A methionine on a loop, beside the lysine that carries biotin in this protein family, marked the site studied here. The target was the biotin carboxyl carrier protein subunit of acetyl-CoA carboxylase from the Terrabacteria group, and the binder was a nanobody. All structures and binding effects described here were predicted by computer, and none was measured.

Target sequence: MEIVAPLTGNVWRILVSEGDVVSAGDTLVILESMKMEINVDTVFDGTVVKILKQEGEMVQGDEPLIILD

Starting nanobody: EVQLVESGGGLVQPGGSLRLSCAASGFTVSSYLMAWFRQAPGKEREGVSGIILRVNFTYYADSVKGRFTISSDNAKNTVYLQMNSLRPEDTAVYYCARVDESELSSPYGLDGIYWGKGTLVTVSS

Predicted starting complex, target first:
């Protein structure tokens, strides 16, 4: 399962590490866009398998950020 | 021609509610990120809430979470902001905005945004 960026922005914070167990509704990434901090939450329960981006990296909408298992 | 026309502002007592409307023309609201911003006297314009219908995503500034709800009626090409539990600090001109994400070159700027004319909300006893 891929967690994707909902909109274009800068990756401000990544709140999880590979191996973390997460539940639906948990915030995994905070993006900066339009002078706002925008939470990217998971809609799935799972374990973080891979983090595809780094803090400070610009991403576009639909771009994968995190893989859950 | 792209146009955004806000309505629904007014004077309301603390704890009251208002619903703002943004009627859009010249484009389809479901194809863009639509947002509400506000600007209080002497302050910078700040984001309030946004909706991206394509991906069923909404977001809110921390100061309004739980009190404000953004929504849309695609048949009317209109976006709404339901504002509940209003506080004096919510007093501002509220602007509807269409965001062209491809024109966002910086997270610290508001370039690439089409602005409405604004509607004044005053929360006061």
């Amino acid at each position: 399962m891929e967690i994707v960026a909902p909109l274009t922005g800068n990756v401000w914070r990544i709140l999880v590490s590979e191996g973390d167990v997460v539940s639906a509704g948990d915030t995994l990434v905070i993006l900066e866009s339009m002078k706002m901090e925008i939470n990217v939450d998971t809609v799935f329960d799972g374990t973080v398998v891979k983090i595809l981006k780094q803090e400070g990296e610009m991403v576009q909408g639909d771009e994968p950020l995190i893989i859950l298992d | 021609e792209v146009q955004l026309v806000e309505s629904g502002g007014g004077l309301v007592q603390p704890g009251g509610s208002l619903r703002l409307s943004c009627a859009a023309s010249g484009f389809t609201v479901s194809s863009y990120l639509m947002a509400w911003f506000r600007q209080a006297p002497g302050k910078e314009r700040e984001g309030v809430s946004g909706i991206i219908l394509r991906v069923n995503f909404t977001y809110y500034a921390d100061s309004v979470k739980g009190r404000f709800t953004i929504s849309s009626d695609n048949a009317k090409n209109t976006v709404y902001l339901q504002m509940n539990s209003l506080r004096p600090e919510d007093t501002a001109v509220y602007y509807c905005a269409r965001v062209d994400e491809s024109e966002l070159s910086s997270p610290y700027g508001l370039d690439g945004i089409y602005w409405g004319k604004g509607t004044l909300v005053t929360v006061s006893s």

With each chain numbered sequentially, that methionine was target M34, initially surrounded by binder L33, F37, V99, L104, L110 and I113. The binder's CDR2 loop covered target P6, M36 and I38 and formed a salt bridge from R54 to target D62, while CDR3 hydrogen-bonded to target T8, E32 and K35. Every replacement was made in the binder and judged against the current lead, initially the starting design.

Predicted binding with Y59M worsened. This CDR2 tyrosine had rested against target M36 and I38, and with methionine the complex could not be modelled reliably. A flexible chain was probably a poor substitute for a broad ring on that nonpolar patch.

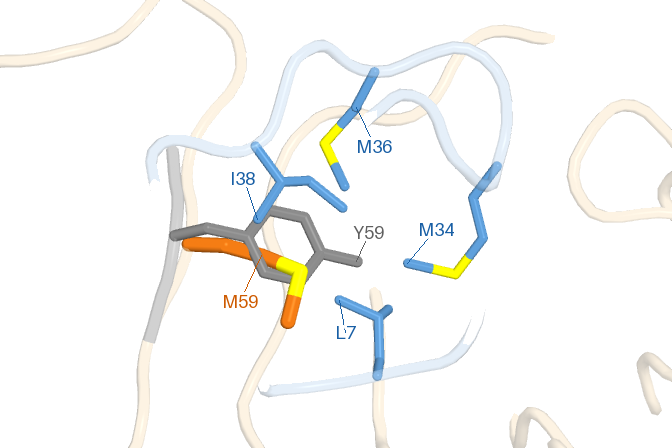
Y59M beside target L7, M34, M36 and I38, with the old side chain gray, the new one orange and the target blue. Dashes in these pictures mark polar contacts in a single prediction; the text counts only contacts that most of the models share.

Our model suggested that L33Y+F57I+P107N+Y108Q greatly hindered recognition of the target. Binder L33 had touched target L7 and M34, F57 had covered target P6 and I38, and P107 and Y108 had both met target E32. No dependable placement remained, and no single replacement could be blamed.

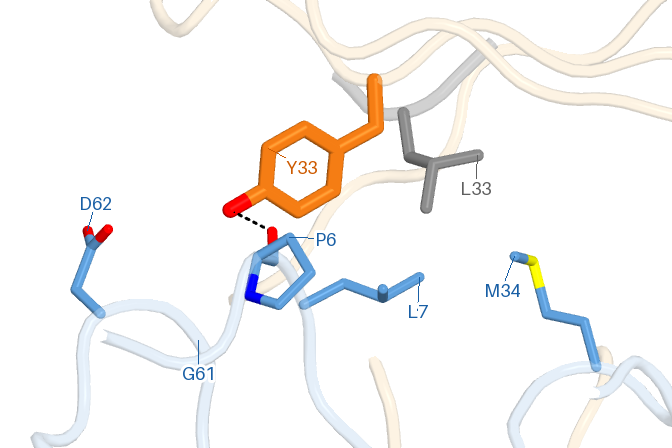
L33Y near target P6, L7, M34 and D62.

The binder was next given Y108H, and the computed outcome was essentially no change. Histidine, another polar aromatic residue, reproduced the tyrosine's hydrogen bond and packing with target E32. The current lead was retained.

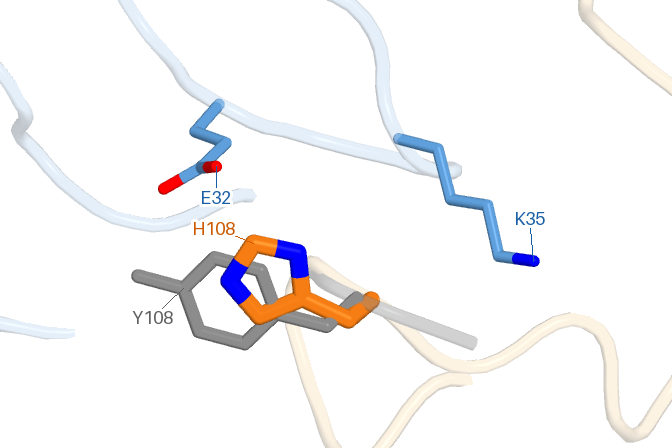
Y108H beside target E32 and K35.

The G109L variant was a better predicted binder and became the current lead. Both glycine and leucine at this CDR3 position only grazed target M34 and K35, so the contacts did not explain the gain.

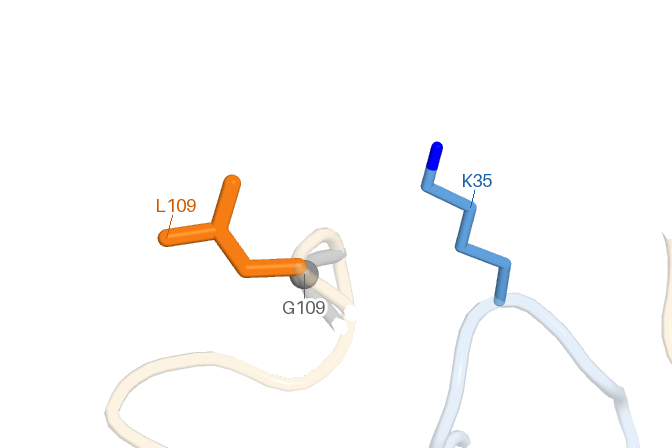
G109L near target K35.

With I52V+V99R+Y108H+I113L, modelled binding got better, and all four replacements were carried forward. In CDR3, arginine 99 kept the valine's contact with target M34 and added hydrogen bonds to target S33 and the T8 backbone. Binder H108 still bonded to target E32 and gained packing and a backbone hydrogen bond with target K35. Binder L113 reached target M34, which I113 had no longer touched steadily, while V52 in CDR2 lay more loosely on target L7 than isoleucine had. The new hydrogen bonds plausibly helped, but the credit belonged to the set.

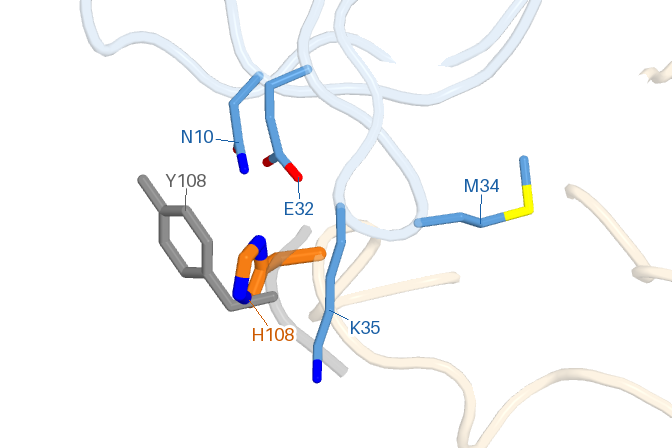
Y108H, one of the four replacements, among target N10, E32, M34 and K35.

Modelled next was P107D, which appeared to impair binding. This CDR3 proline had nestled against target T8, G9 and M58, with its backbone bonded to target S33 and M34. Aspartate held no lasting contact, and neighbouring H108 lost target E32. Proline's ring restricts the backbone and may have kept the loop in a fitting shape.

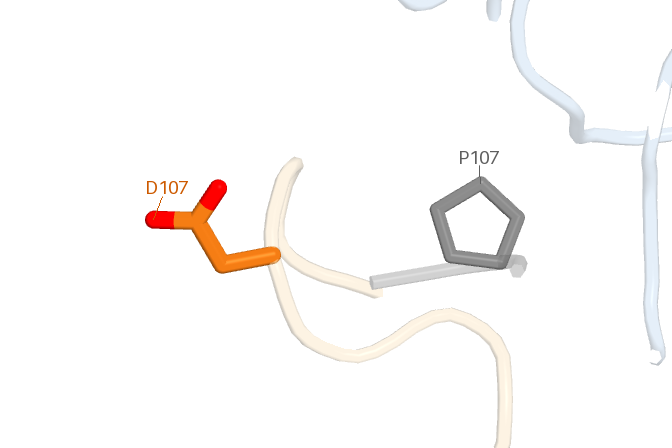
P107D, with the old binder overlaid on the new pose and no target residue close enough to draw.

Predicted binding with H108Y held about level, and histidine stayed. Tyrosine lost the hydrogen bond to target E32 but still leaned on E32 and K35, and it added a backbone bond to target M34. Either ring seemed adequate here.

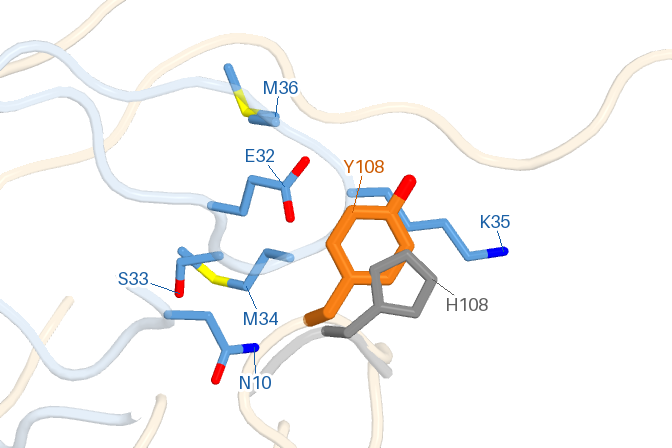
H108Y beside target E32, S33, M34 and K35.

Our model suggested that R99Q severely hindered recognition. Arginine had lain along target M34 while bonding to target T8 and S33, and the glutamine variant could not be placed with any certainty. Polarity alone was apparently insufficient, perhaps because glutamine is shorter and uncharged.

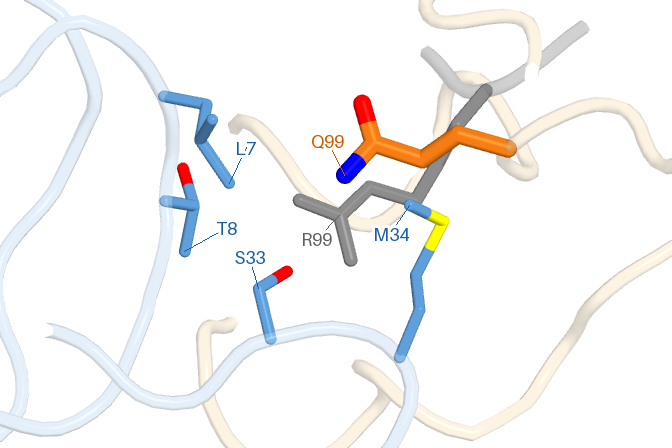
R99Q near target L7, T8, S33 and M34.

For L33V+R99T+P107A+L110R, the computed outcome was a steep decline. Binder V33 still touched target L7 and M34, but T99 kept only the M34 contact and lost arginine's hydrogen bonds. Binder A107 merely brushed target Q60, and R110 gave up leucine's contact with target M34. The nanobody shifted, and its E101 lost hydrogen bonds to target T8. The damage could not be assigned to one replacement.

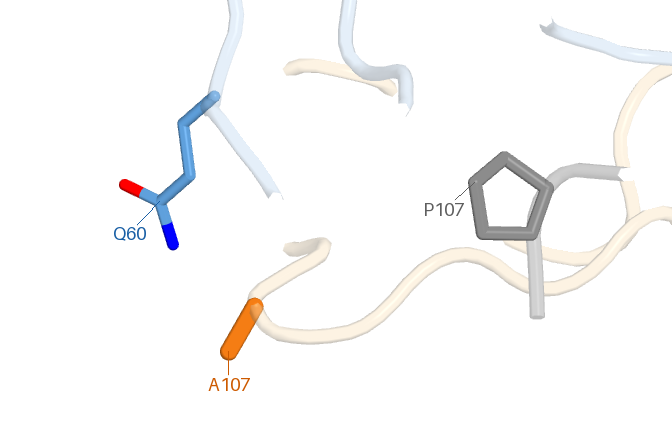
P107A near target Q60, with the old binder overlaid on the new pose.

The L33Q variant was a far worse predicted binder than the current lead. Glutamine at this CDR1 position still touched target L7 and M34, yet binder R99 lost its bonds to target T8 and S33, and binder V55 left target P6. A polar amide in this greasy spot may have unsettled the surrounding interface.

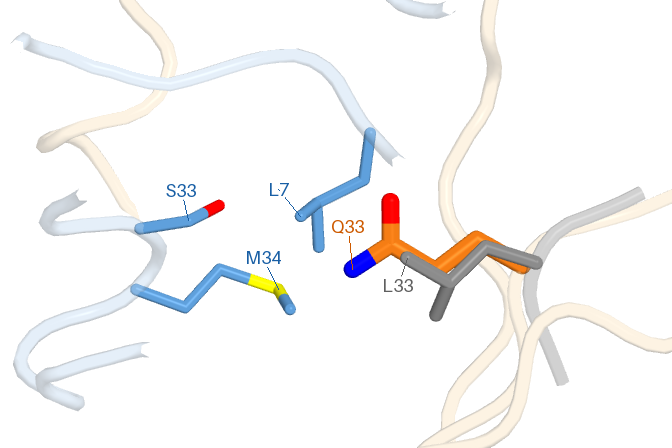
L33Q beside target L7, S33 and M34.

When it came to L109S, modelled binding got better, giving a new current lead. Neither side chain engaged the target steadily, and binder H108 even lost its backbone bond to target K35. Leucine had outperformed glycine and serine now outperformed leucine, an order the contacts did not account for.

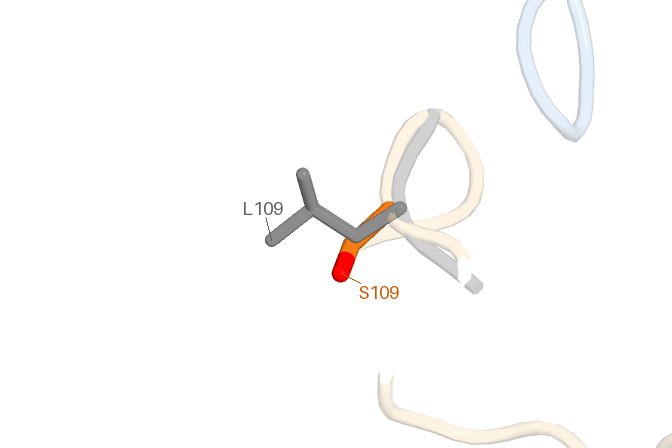
L109S, with no target residue close enough to draw.

In the model, L33F+R54S+L104F+P107R appeared to impair binding severely, leaving no trustworthy arrangement of the complex. The set removed the salt bridge to target D62 and put larger side chains where binder L33 had met target L7 and M34, L104 had met target T8, and P107 had met target T8, G9 and M58. Lost charge pairing and crowding were both possible causes.

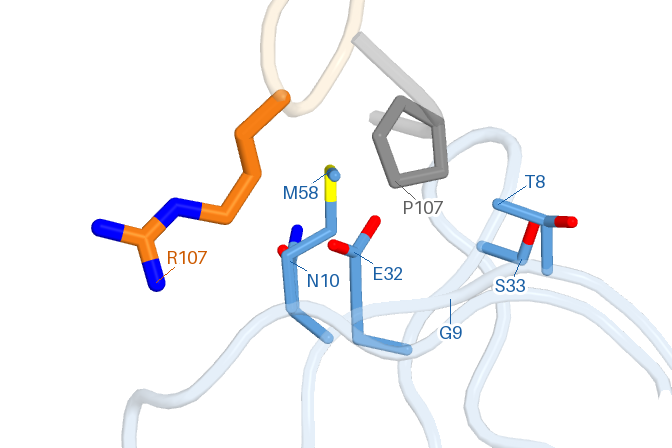
P107R near target T8, G9, S33 and M58, with the variant overlaid on the earlier design's pose.

Predicted binding with F57L worsened sharply. The CDR2 phenylalanine had spanned target P6, L7 and I38, and with leucine no reliable binding geometry emerged. Leucine is also hydrophobic, so the ring's breadth and flatness probably mattered.

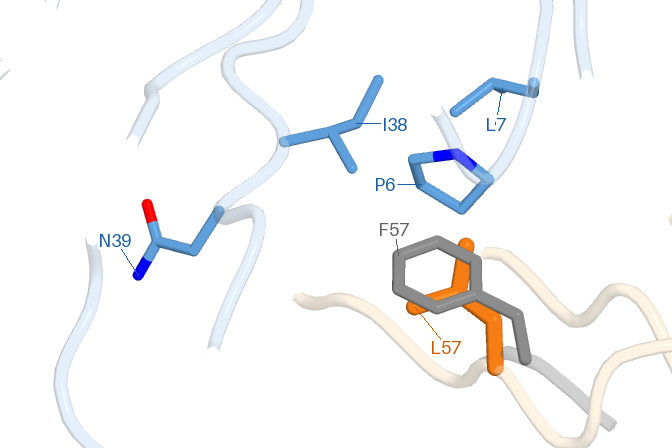
F57L beside target P6, L7, I38 and N39.

Our model suggested that L104I made little difference to recognition, and leucine was kept. Both isomers rested on target T8 and hydrogen-bonded to target Q60 through the backbone, an interaction that need not depend on side-chain branching.

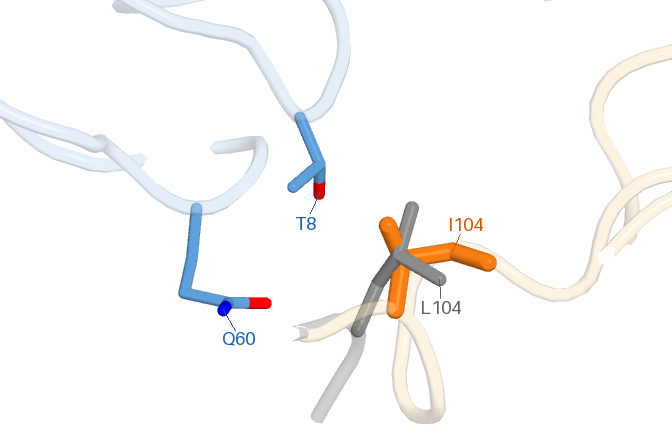
L104I beside target T8 and Q60.

Another change was E101R, for which the computed outcome was a large decline. This CDR3 glutamate had formed hydrogen bonds with both the side chain and backbone of target T8. Arginine found no stable partner, while binder F57 and Y59 lost target L7 and binder F37 lost target M34. Swapping a hydrogen-bond acceptor for a longer, positive donor probably released an anchor.

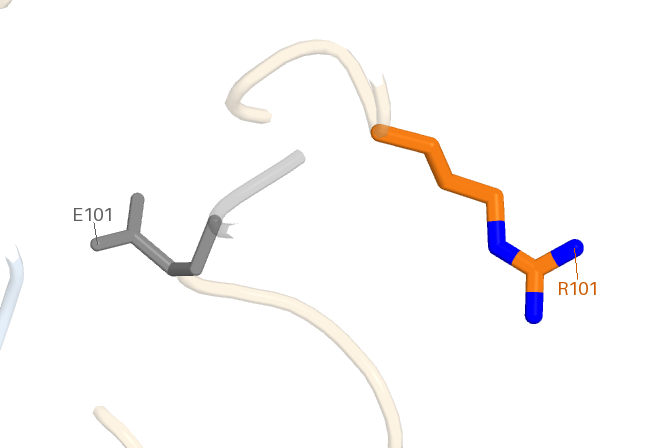
E101R, with the old binder overlaid on the new pose and no target residue close enough to draw.

The R99T variant was a much worse predicted binder than the current lead. Threonine touched target M34 but made neither of arginine's bonds to target T8 and S33, presumably for lack of reach. Backbone bonds from binder E101 to target T8 and from binder L104 to target Q60 also disappeared.

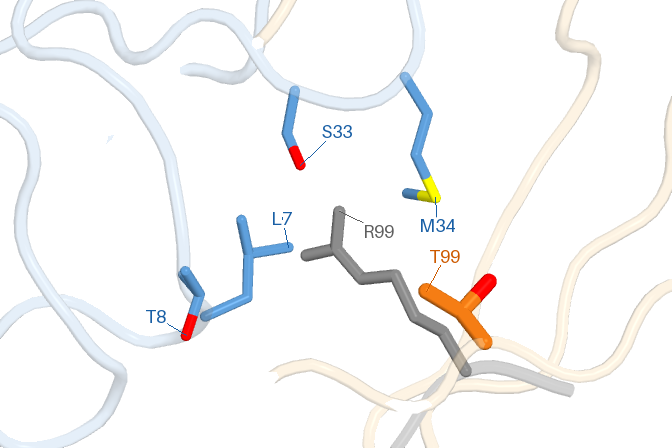
R99T near target L7, T8, S33 and M34.

With R99I, modelled binding got far worse. Isoleucine also preserved the contact with target M34, but its side chain cannot hydrogen-bond, and the same backbone bonds of binder E101 and L104 were lost. Taken with glutamine and threonine, this suggested that arginine's long chain and hydrogen-bonding tip together helped seat CDR3.

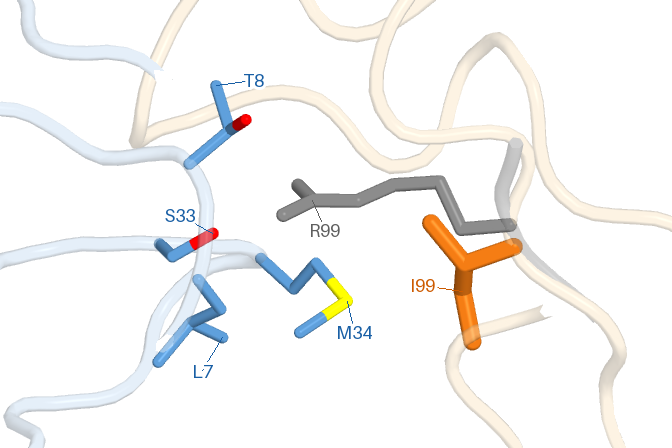
R99I near target L7, T8, S33 and M34.

The best design overall was the lead established by L109S, which differed from the start by I52V+V99R+Y108H+G109S+I113L. Its predicted binding was far better than that of the starting nanobody, and its interface was modelled with confidence.

Final nanobody: EVQLVESGGGLVQPGGSLRLSCAASGFTVSSYLMAWFRQAPGKEREGVSGIVLRVNFTYYADSVKGRFTISSDNAKNTVYLQMNSLRPEDTAVYYCARRDESELSSPHSLDGLYWGKGTLVTVSS

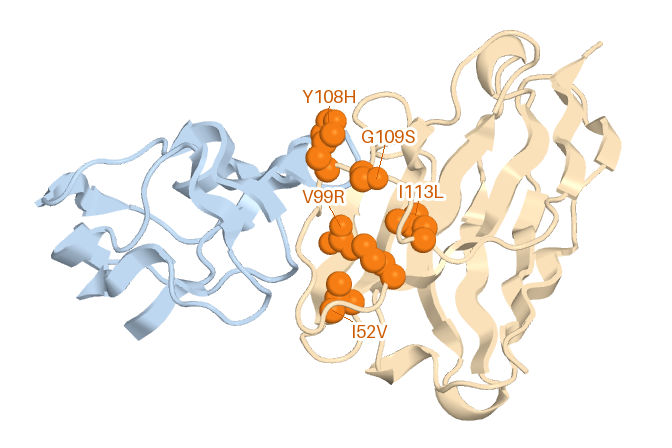
The whole final complex, with the target pale blue, the binder pale orange and side chains that differ from the start as orange spheres.

The predictions favored a nonpolar enclosure for target M34, supplied by binder L33, F37, L110 and L113, and aromatic rings at binder 57 and 59 over target P6, L7, M36 and I38. They also favored precise hydrogen bonding around target T8 and S33, with arginine at binder 99, glutamate at 101 and proline at 107. Binder R54 paired with target D62, although its contribution was never tested alone.

There was some latitude at binder 104, which accepted leucine or isoleucine, and at 108, which accepted histidine or tyrosine. Serine did best at 109, for reasons that remained unclear. The changes to avoid, according to the predictions, were losing either CDR2 ring, putting a polar amide at 33, shortening R99, reversing the charge at 101 and replacing P107 with an acid.